Biochemist: The target is the small ribosomal subunit protein bS6 from Bacillota: MRRETGLKYELVYIIDPDVDEEARKALIERFGAMIESNGGTVEKTDEWGKRHLAYPINDKTEGYYVLVNFTAETSVPREIERNLGITESIMKYMVIRVDEKRSVVKPRAQRVAAQESASAAPATEAPAEPAQDE

The starting design is a minibinder of 71 residues: GSMSREEALENLGLIIIAYLKRLGVEGPEEFERRSEEIRRILKTFSTEDLARYLERFRESPDAFERWLEAQ

Modelled complex:
């Protein structure tokens, strides 16, 4: 803990589909600001929209998905989840740590994943996929 | 910790969603099909295993991807 380095995270949260568009936009803005007020930096917000849920939540089969990429110190995700957990219209949420590769290229994963299940040897050929514009 | 099986599967569902989004799966029907395939695999594991997977996968999406490929 002597040195803290910002790590990359992805917040995934699901807004109750019955929340109207105006209230939904206000929530999304509020949570972006909340991330920044807690020391994070929002890199990208992706409103993926209404989708069928992988599992029913509170007897609902749809939810409005929002994905937020942000950079923060390791203590910040807990506060983010706490803030989401006290917000009634948020059906589900999770902060997922994004693997940060020191290289800008993928390991052999693209080639190796197609051919074998063994751990990939280092590879420098495939670029990483960008999160949103992909 | 006694996360229920339903809670573990719901939380793993968020990891599935983030994964499919990163893969560029945009069609609702393809999304549902791929989600169901992954869920079917996850349902073969114990609640203790699911809780361990959840902890691992929220810290490493690459670990999730490698795990899926091994299934």
């Amino acid at each position: 803990m002597r040195r803290e380095t910002g790590l990359k995270y992805e917040l995934v949260y699901i807004i109750d589909p019955d929340v109207d568009e105006e209230a939904r936009k206000a929530l999304i803005e509020r949570f972006g600001a909340m991330i920044e007020s807690n020391g994070g930096t929002v890199e990208k917000t992706d409103e993926w929209g209404k989708r069928h849920l992988a599992y029913p939540i509170n007897d609902k089969t749809e939810g409005y998905y929002v994905l937020v990429n942000f950079t923060a110190e390791t203590s910040v995700p807990r506060e983010i989840e706490r803030n989401l957990g006290i917000t009634e219209s948020i059906m589900k949420y999770m902060v997922i740590r994004v693997d940060e590769k020191r290289s800008v290229v993928k390991p052999r994963a693209q080639r190796v994943a197609a051919q074998e299940s063994a751990s990939a040897a280092p590879a420098t050929e495939a670029p990483a996929e960008p999160a949103q514009d992909e | 910790g006694s996360m229920s099986r339903e809670e573990a599967l719901e939380n793993l569902g968020l990891i599935i969603i983030a994964y499919l989004k990163r893969l560029g799966v945009e069609g609702p029907e393809e999304f549902e099909r791929r989600s169901e395939e992954i869920r079917r695999i996850l349902k073969t594991f114990s609640t203790e295993d699911l809780a361990r997977y959840l902890e691992r996968f929220r810290e490493s999406p690459d670990a999730f991807e490698r795990w899926l490929e091994a299934q």

How does it sit on the target?

Structural biologist: All structures and changes in binding here are computed, not measured. The binder lays helix 1 across the target's sheet, with its Leu14 against target Val12, Ile14, Lys92, Tyr93 and Met94. Helix 2 meets target Trp48, Ala54 and Tyr55, while helices 3 and 4 reach the stretch from target Met94 to Lys101.

Biochemist: With that as the reference, what do the binder mutations Asn11His and Leu14Ile do?

Structural biologist: The variant underperforms in silico. Binder Asn11 and Leu14 both touch target Met94 in the reference, but the variant cannot be placed reliably. A beta-branched isoleucine may fit the sheet less well, though the histidine could also be responsible.

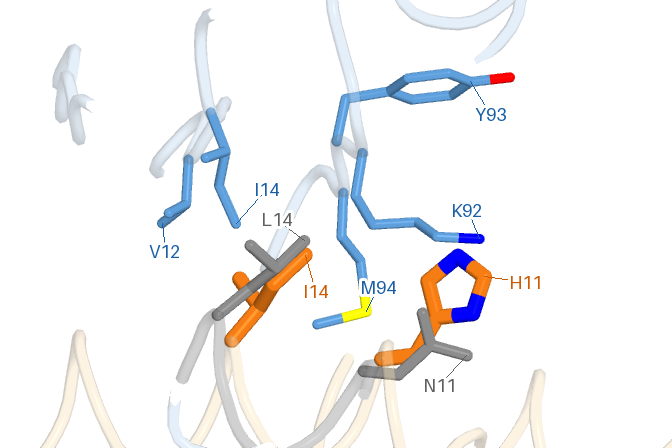
Leu14Ile and Asn11His near target Val12, Ile14 and Met94, with old side chains gray, new ones orange and target residues blue. Throughout, dashed lines are the polar contacts of just the one model drawn; only those that persist from model to model count as bonds in the text.

Biochemist: What about Pro61Leu, in helix 4?

Structural biologist: It brings a large predicted gain and becomes the reference. Proline rests against target Arg97, whereas leucine makes a backbone-to-backbone hydrogen bond with it and touches target Val98. Leucine has the amide hydrogen that proline lacks, which may explain the gain. The binder also shifts, losing hydrogen bonds to target Asp99 and bringing its Lys21 against target Glu10.

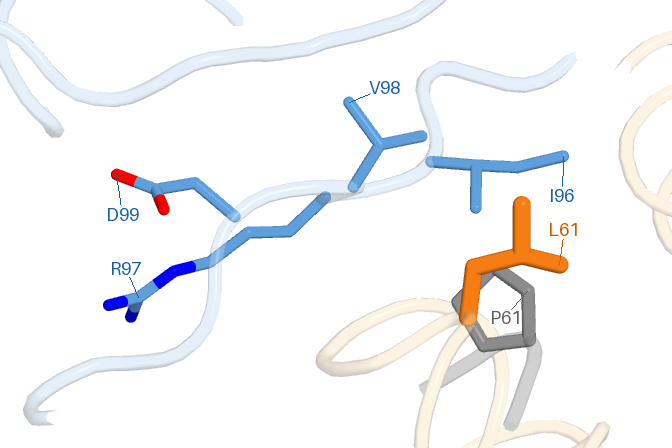
Pro61Leu beside target Ile96, Arg97, Val98 and Asp99.

Biochemist: And Glu10Gln with Arg39Met?

Structural biologist: Predicted affinity rises, and both are carried forward. Binder Gln10 trades a salt bridge to target Lys92 for hydrogen bonds to that lysine and the target's Pro56 backbone, and adds contact with target Ile57. Binder Met39 touches target Tyr55 as well as Ala54, and a shift brings binder Glu32 against target His52. Either mutation could be improving the fit to this loop.

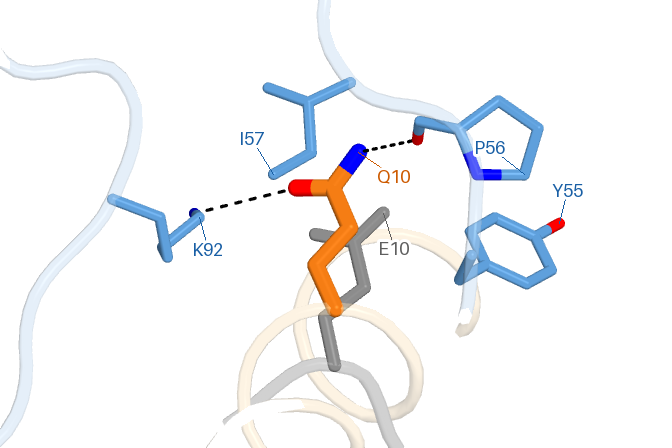
Glu10Gln among target Tyr55, Pro56, Ile57 and Lys92.

Biochemist: How do Asn11Tyr and Ile17Ala fare?

Structural biologist: They come out ahead in the prediction and join the reference. Binder Tyr11 keeps the contact with target Met94 and also lies against Lys92. Binder Ala17 retains target Tyr65 but gives up Val12, Trp48 and Leu67. The ring may add useful packing, or the alanine may relieve crowding; their effects are not separated.

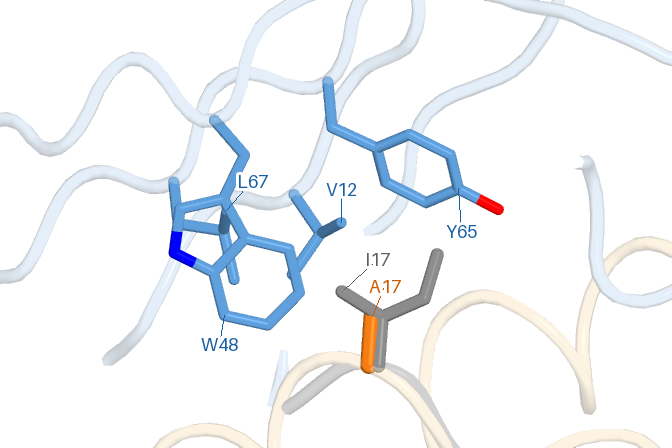
Ile17Ala facing target Val12, Trp48, Tyr65 and Leu67.

Biochemist: What happens with Gln10Tyr?

Structural biologist: The predicted effect is negative, so glutamine stays. Tyrosine touches target Ile14, Ile57 and Lys92, but loses the Tyr55 contact and the hydrogen bonds to Pro56 and Lys92. This site seems to value well-placed polar groups over bulk.

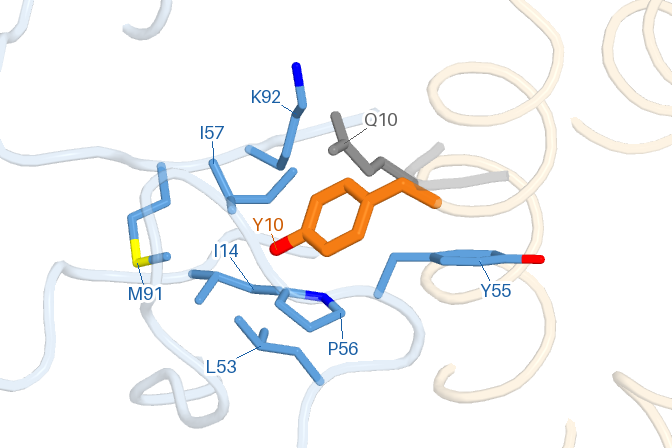
Gln10Tyr with target Ile14, Tyr55, Pro56, Ile57 and Lys92.

Biochemist: And Phe31Asn, in helix 2?

Structural biologist: That is a large predicted loss. The phenylalanine nestles against target Trp48, Arg51 and Tyr65, while asparagine finds no lasting partner and the binder sits differently. A small polar amide probably cannot replace a ring on this aromatic patch.

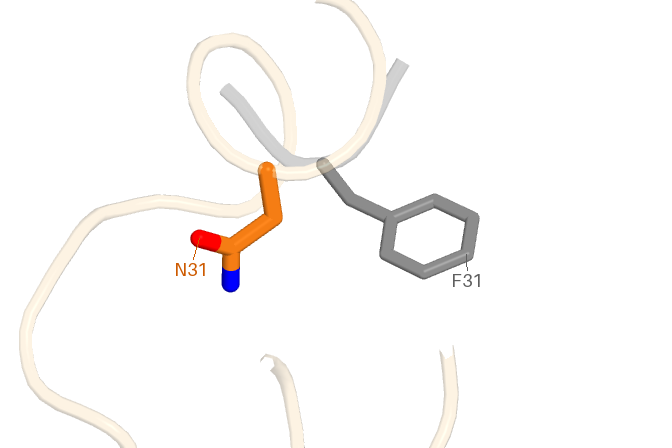
Phe31Asn, with the old binder laid onto the new pose.

Biochemist: What does Pro28Asp do?

Structural biologist: Predicted affinity is about unchanged, and the reference stands. Proline's contact with target Arg51 becomes a salt bridge, and the binder shifts. The cost of taking water from those charges may cancel their attraction.

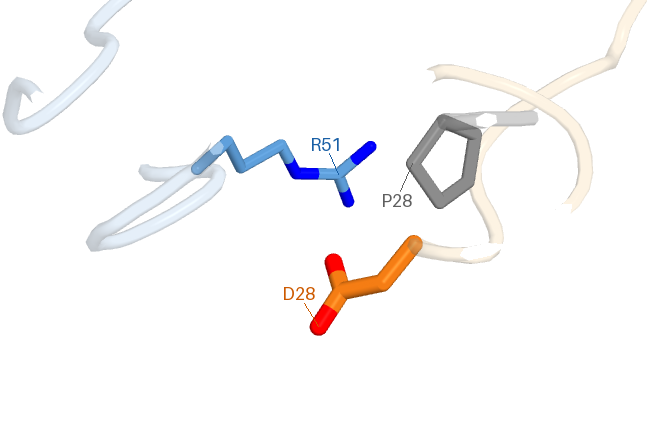
Pro28Asp beside target Arg51.

Biochemist: Suppose Pro28Asp comes with Glu6Arg?

Structural biologist: The pair comes out level in the prediction. Binder Asp28 again pairs with target Arg51, and binder residue 6 leans on target Tyr55 with either charge, suggesting that its charge matters little.

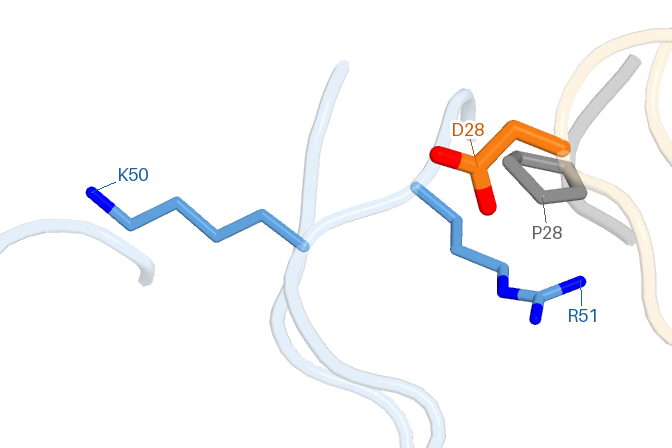
Pro28Asp near target Lys50 and Arg51.

Biochemist: How about Lys43Arg and Ser60Tyr?

Structural biologist: Predicted affinity falls sharply. In the reference, binder Lys43 contacts target Tyr55, and binder Ser60, in a loop, only grazes target Arg97. The variant has no dependable pose to explain the loss. A bulky ring might disturb the neighboring Leu61, but the arginine cannot be ruled out.

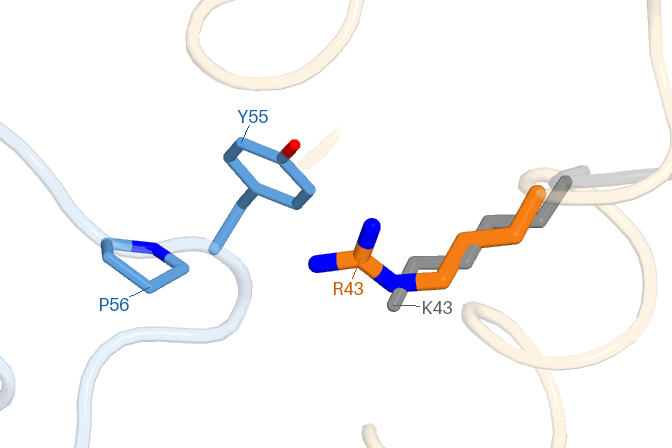
Lys43Arg near target Tyr55 and Pro56, with the variant laid onto the earlier design's pose.

Biochemist: And Glu32Lys with Leu54Val?

Structural biologist: The predicted effect is neutral. Binder residue 32 touches target His52 despite the charge reversal, while the shorter valine in helix 3 nearly loses target Met94. That contact appears to have some slack.

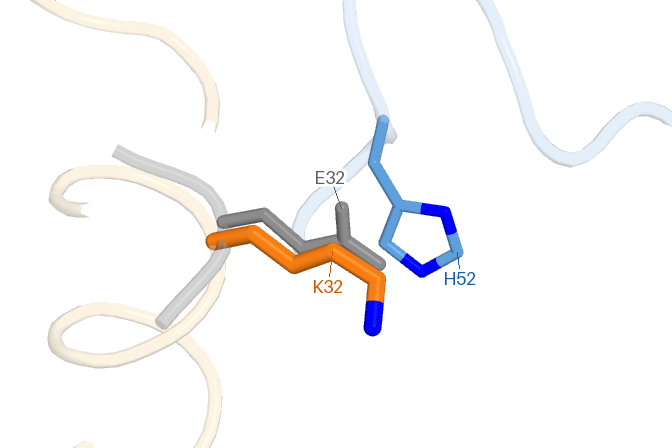
Glu32Lys beside target His52.

Biochemist: What about Arg58Phe, in helix 3?

Structural biologist: It roughly matches the reference in silico. The salt bridge to target Glu81 goes, but contact with target Met94 and the backbone hydrogen bond to Arg97 remain. The binder shifts, and its Gln10, Leu54 and Leu61 lose contact with target Tyr55, Met94 and Val98, respectively. The contacts do not explain why this costs so little.

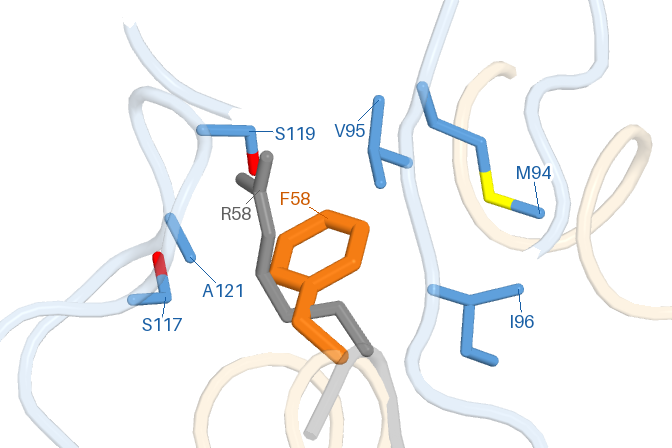
Arg58Phe near target Met94, Val95 and Ile96, with the old binder laid onto the new pose.

Biochemist: How does Pro28Tyr compare?

Structural biologist: There is no clear predicted gain or loss. Tyrosine lies against target Arg51 as proline does, and the larger ring finds no additional partner.

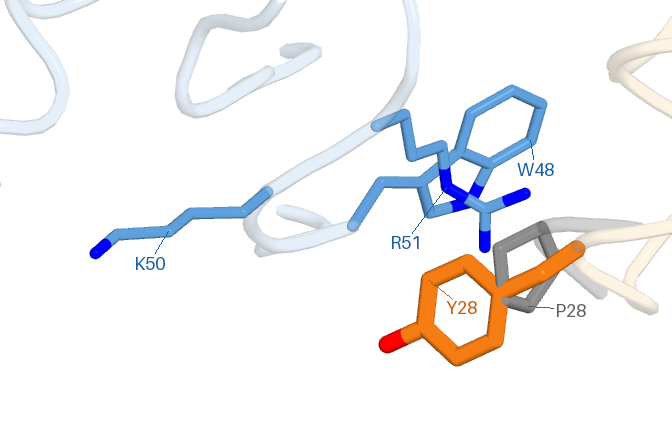
Pro28Tyr with target Trp48, Lys50 and Arg51.

Biochemist: And Gly27Ser with Pro28Glu?

Structural biologist: Predicted affinity holds steady, although the binder shifts. Its loop residue 27 still only brushes target Arg51, and its Glu28 touches that arginine without forming a salt bridge. This edge seems tolerant of quite different side chains.

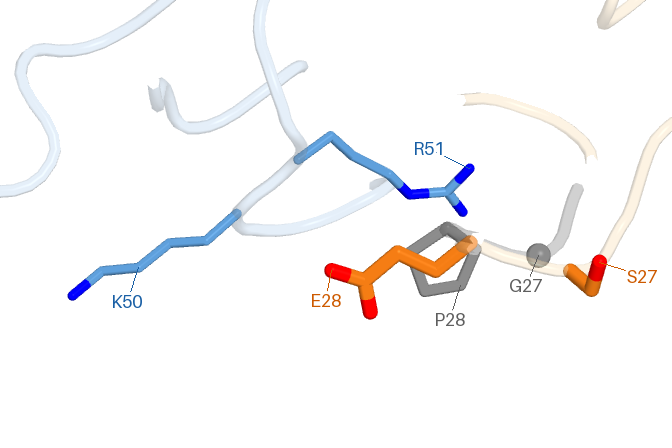
Pro28Glu and Gly27Ser near target Lys50 and Arg51, with the old binder laid onto the new pose.

Biochemist: What do Tyr11Asn and Glu32Lys do together?

Structural biologist: They come out far behind in the prediction. Binder Tyr11 covers target Lys92 and Met94 in the reference, and binder Glu32 meets target His52, but the variant's placement is uncertain. Since Glu32Lys is tolerated alongside Leu54Val, losing the tyrosine is the likelier cause, though it is not isolated.

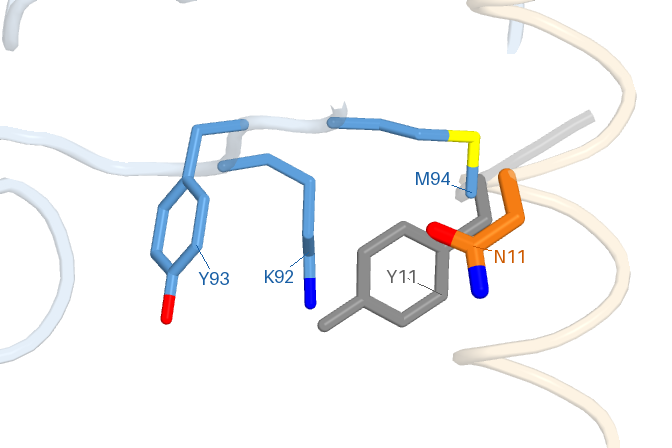
Tyr11Asn near target Lys92, Tyr93 and Met94, with the variant laid onto the earlier design's pose.

Biochemist: What about Leu14Tyr with Glu69Asp?

Structural biologist: The variant underperforms badly in silico. Binder Leu14 fits among target Val12, Ile14 and Lys92 through Met94, whereas tyrosine merely skims target Val105 in a different binding arrangement. Binder residue 69 has no consistent target contact either way, so the likely trouble is a ring too large for the leucine's site.

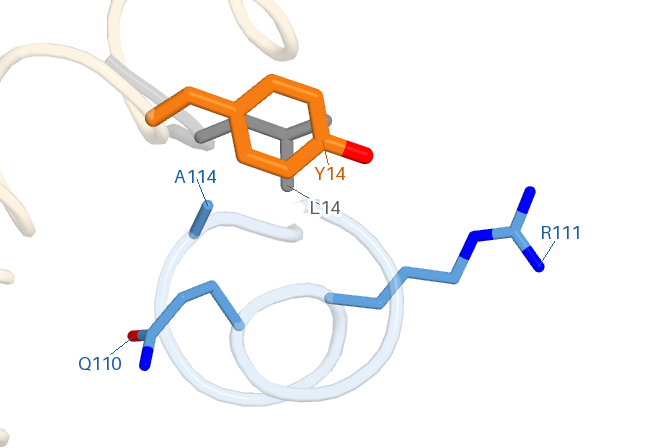
Leu14Tyr near target Gln110, Arg111 and Ala114, with the old binder laid onto the new pose.

Biochemist: And Tyr11Asn with Lys21Arg?

Structural biologist: This pair ties with the reference in the prediction and is not kept. Binder Asn11 retains target Met94 but loses Lys92. Binder Arg21 preserves the salt bridges to target Glu10 and Asp46 and adds a hydrogen bond to Asn69, though it nears the target's positive Lys44. The arginine may offset the missing ring, or Tyr11 may matter only in some combinations.

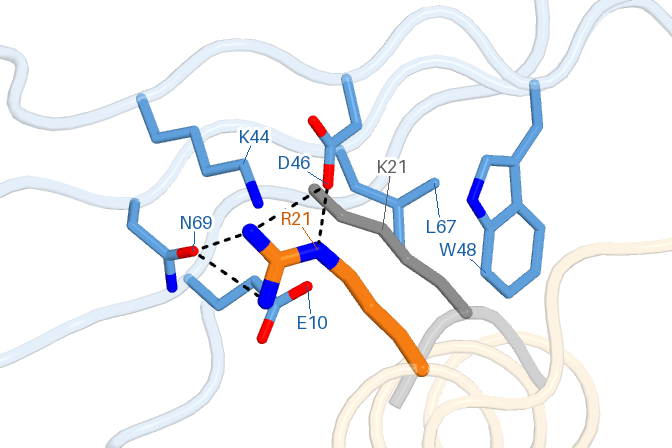
Lys21Arg among target Glu10, Lys44, Asp46, Trp48, Leu67 and Asn69.

Biochemist: What happens with Arg58Glu?

Structural biologist: Predicted affinity hardly moves. Glutamate puts a like charge near target Glu81 in place of the salt bridge and loses target Met94, yet keeps the backbone hydrogen bond to Arg97. Together with Arg58Phe, this suggests that the backbone matters more here than the side chain.

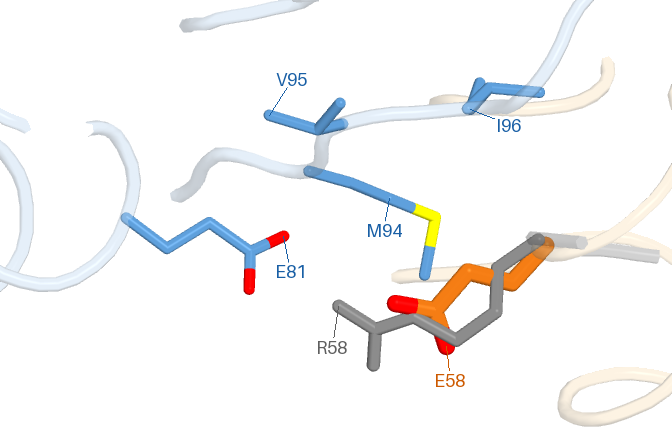
Arg58Glu near target Glu81, Met94, Val95 and Ile96.

Biochemist: How do Glu32His and Asp62Glu fare?

Structural biologist: They perform on a par with the reference in silico. Histidine keeps the contact with target His52. Binder Asp62 scarcely reaches target Lys101, while Glu62, in a shifted pose, touches target Asp99, where repulsion may cancel the added contact.

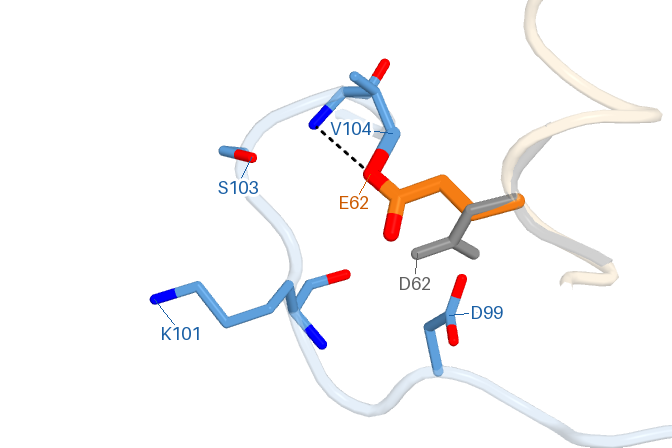
Asp62Glu near target Asp99 and Lys101, with the old binder laid onto the new pose.

Biochemist: Which design ranks highest overall?

Structural biologist: The one carrying Glu10Gln, Asn11Tyr, Ile17Ala, Arg39Met and Pro61Leu. It comes out far ahead of the start in the prediction, with a confidently modelled interface: GSMSREEALQYLGLIIAAYLKRLGVEGPEEFERRSEEIMRILKTFSTEDLARYLERFRESLDAFERWLEAQ

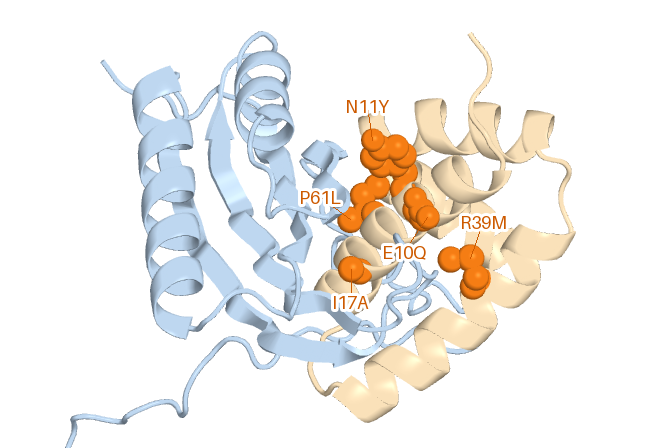
The whole final complex, with the target pale blue, the binder pale orange and side chains that differ from the start as orange spheres.

Biochemist: So what does this target want from a binder?

Structural biologist: The predictions favor well-fitted hydrophobic cover of its sheet: a leucine at binder position 14 against target Val12, Ile14 and Met94, and a phenylalanine at 31 against target Trp48 and Tyr65. At binder position 61 they favor a residue such as leucine, whose backbone can hydrogen bond to target Arg97 while it touches Val98.

Around that core, they favor a glutamine at binder position 10, hydrogen bonding to target Pro56 and Lys92. Binder Tyr11, Ala17 and Met39 supply a ring, a small side chain and a flexible hydrophobic one, although each arrives in a pair and has no separate credit. Lysine or arginine at binder position 21 complements target Glu10 and Asp46, but no uncharged residue is compared there.

Binder positions 6, 27, 28, 32, 54, 58 and 62 accept the mutations considered without predicted benefit, apart from the loss when Glu32Lys accompanies Tyr11Asn. The predictions also disfavor proline at 61, tyrosine at 10, asparagine at 31, the pairs that replace Leu14, and Lys43Arg with Ser60Tyr. Overall, they reward snug packing and well-placed hydrogen bonds more than extra salt bridges at the rim.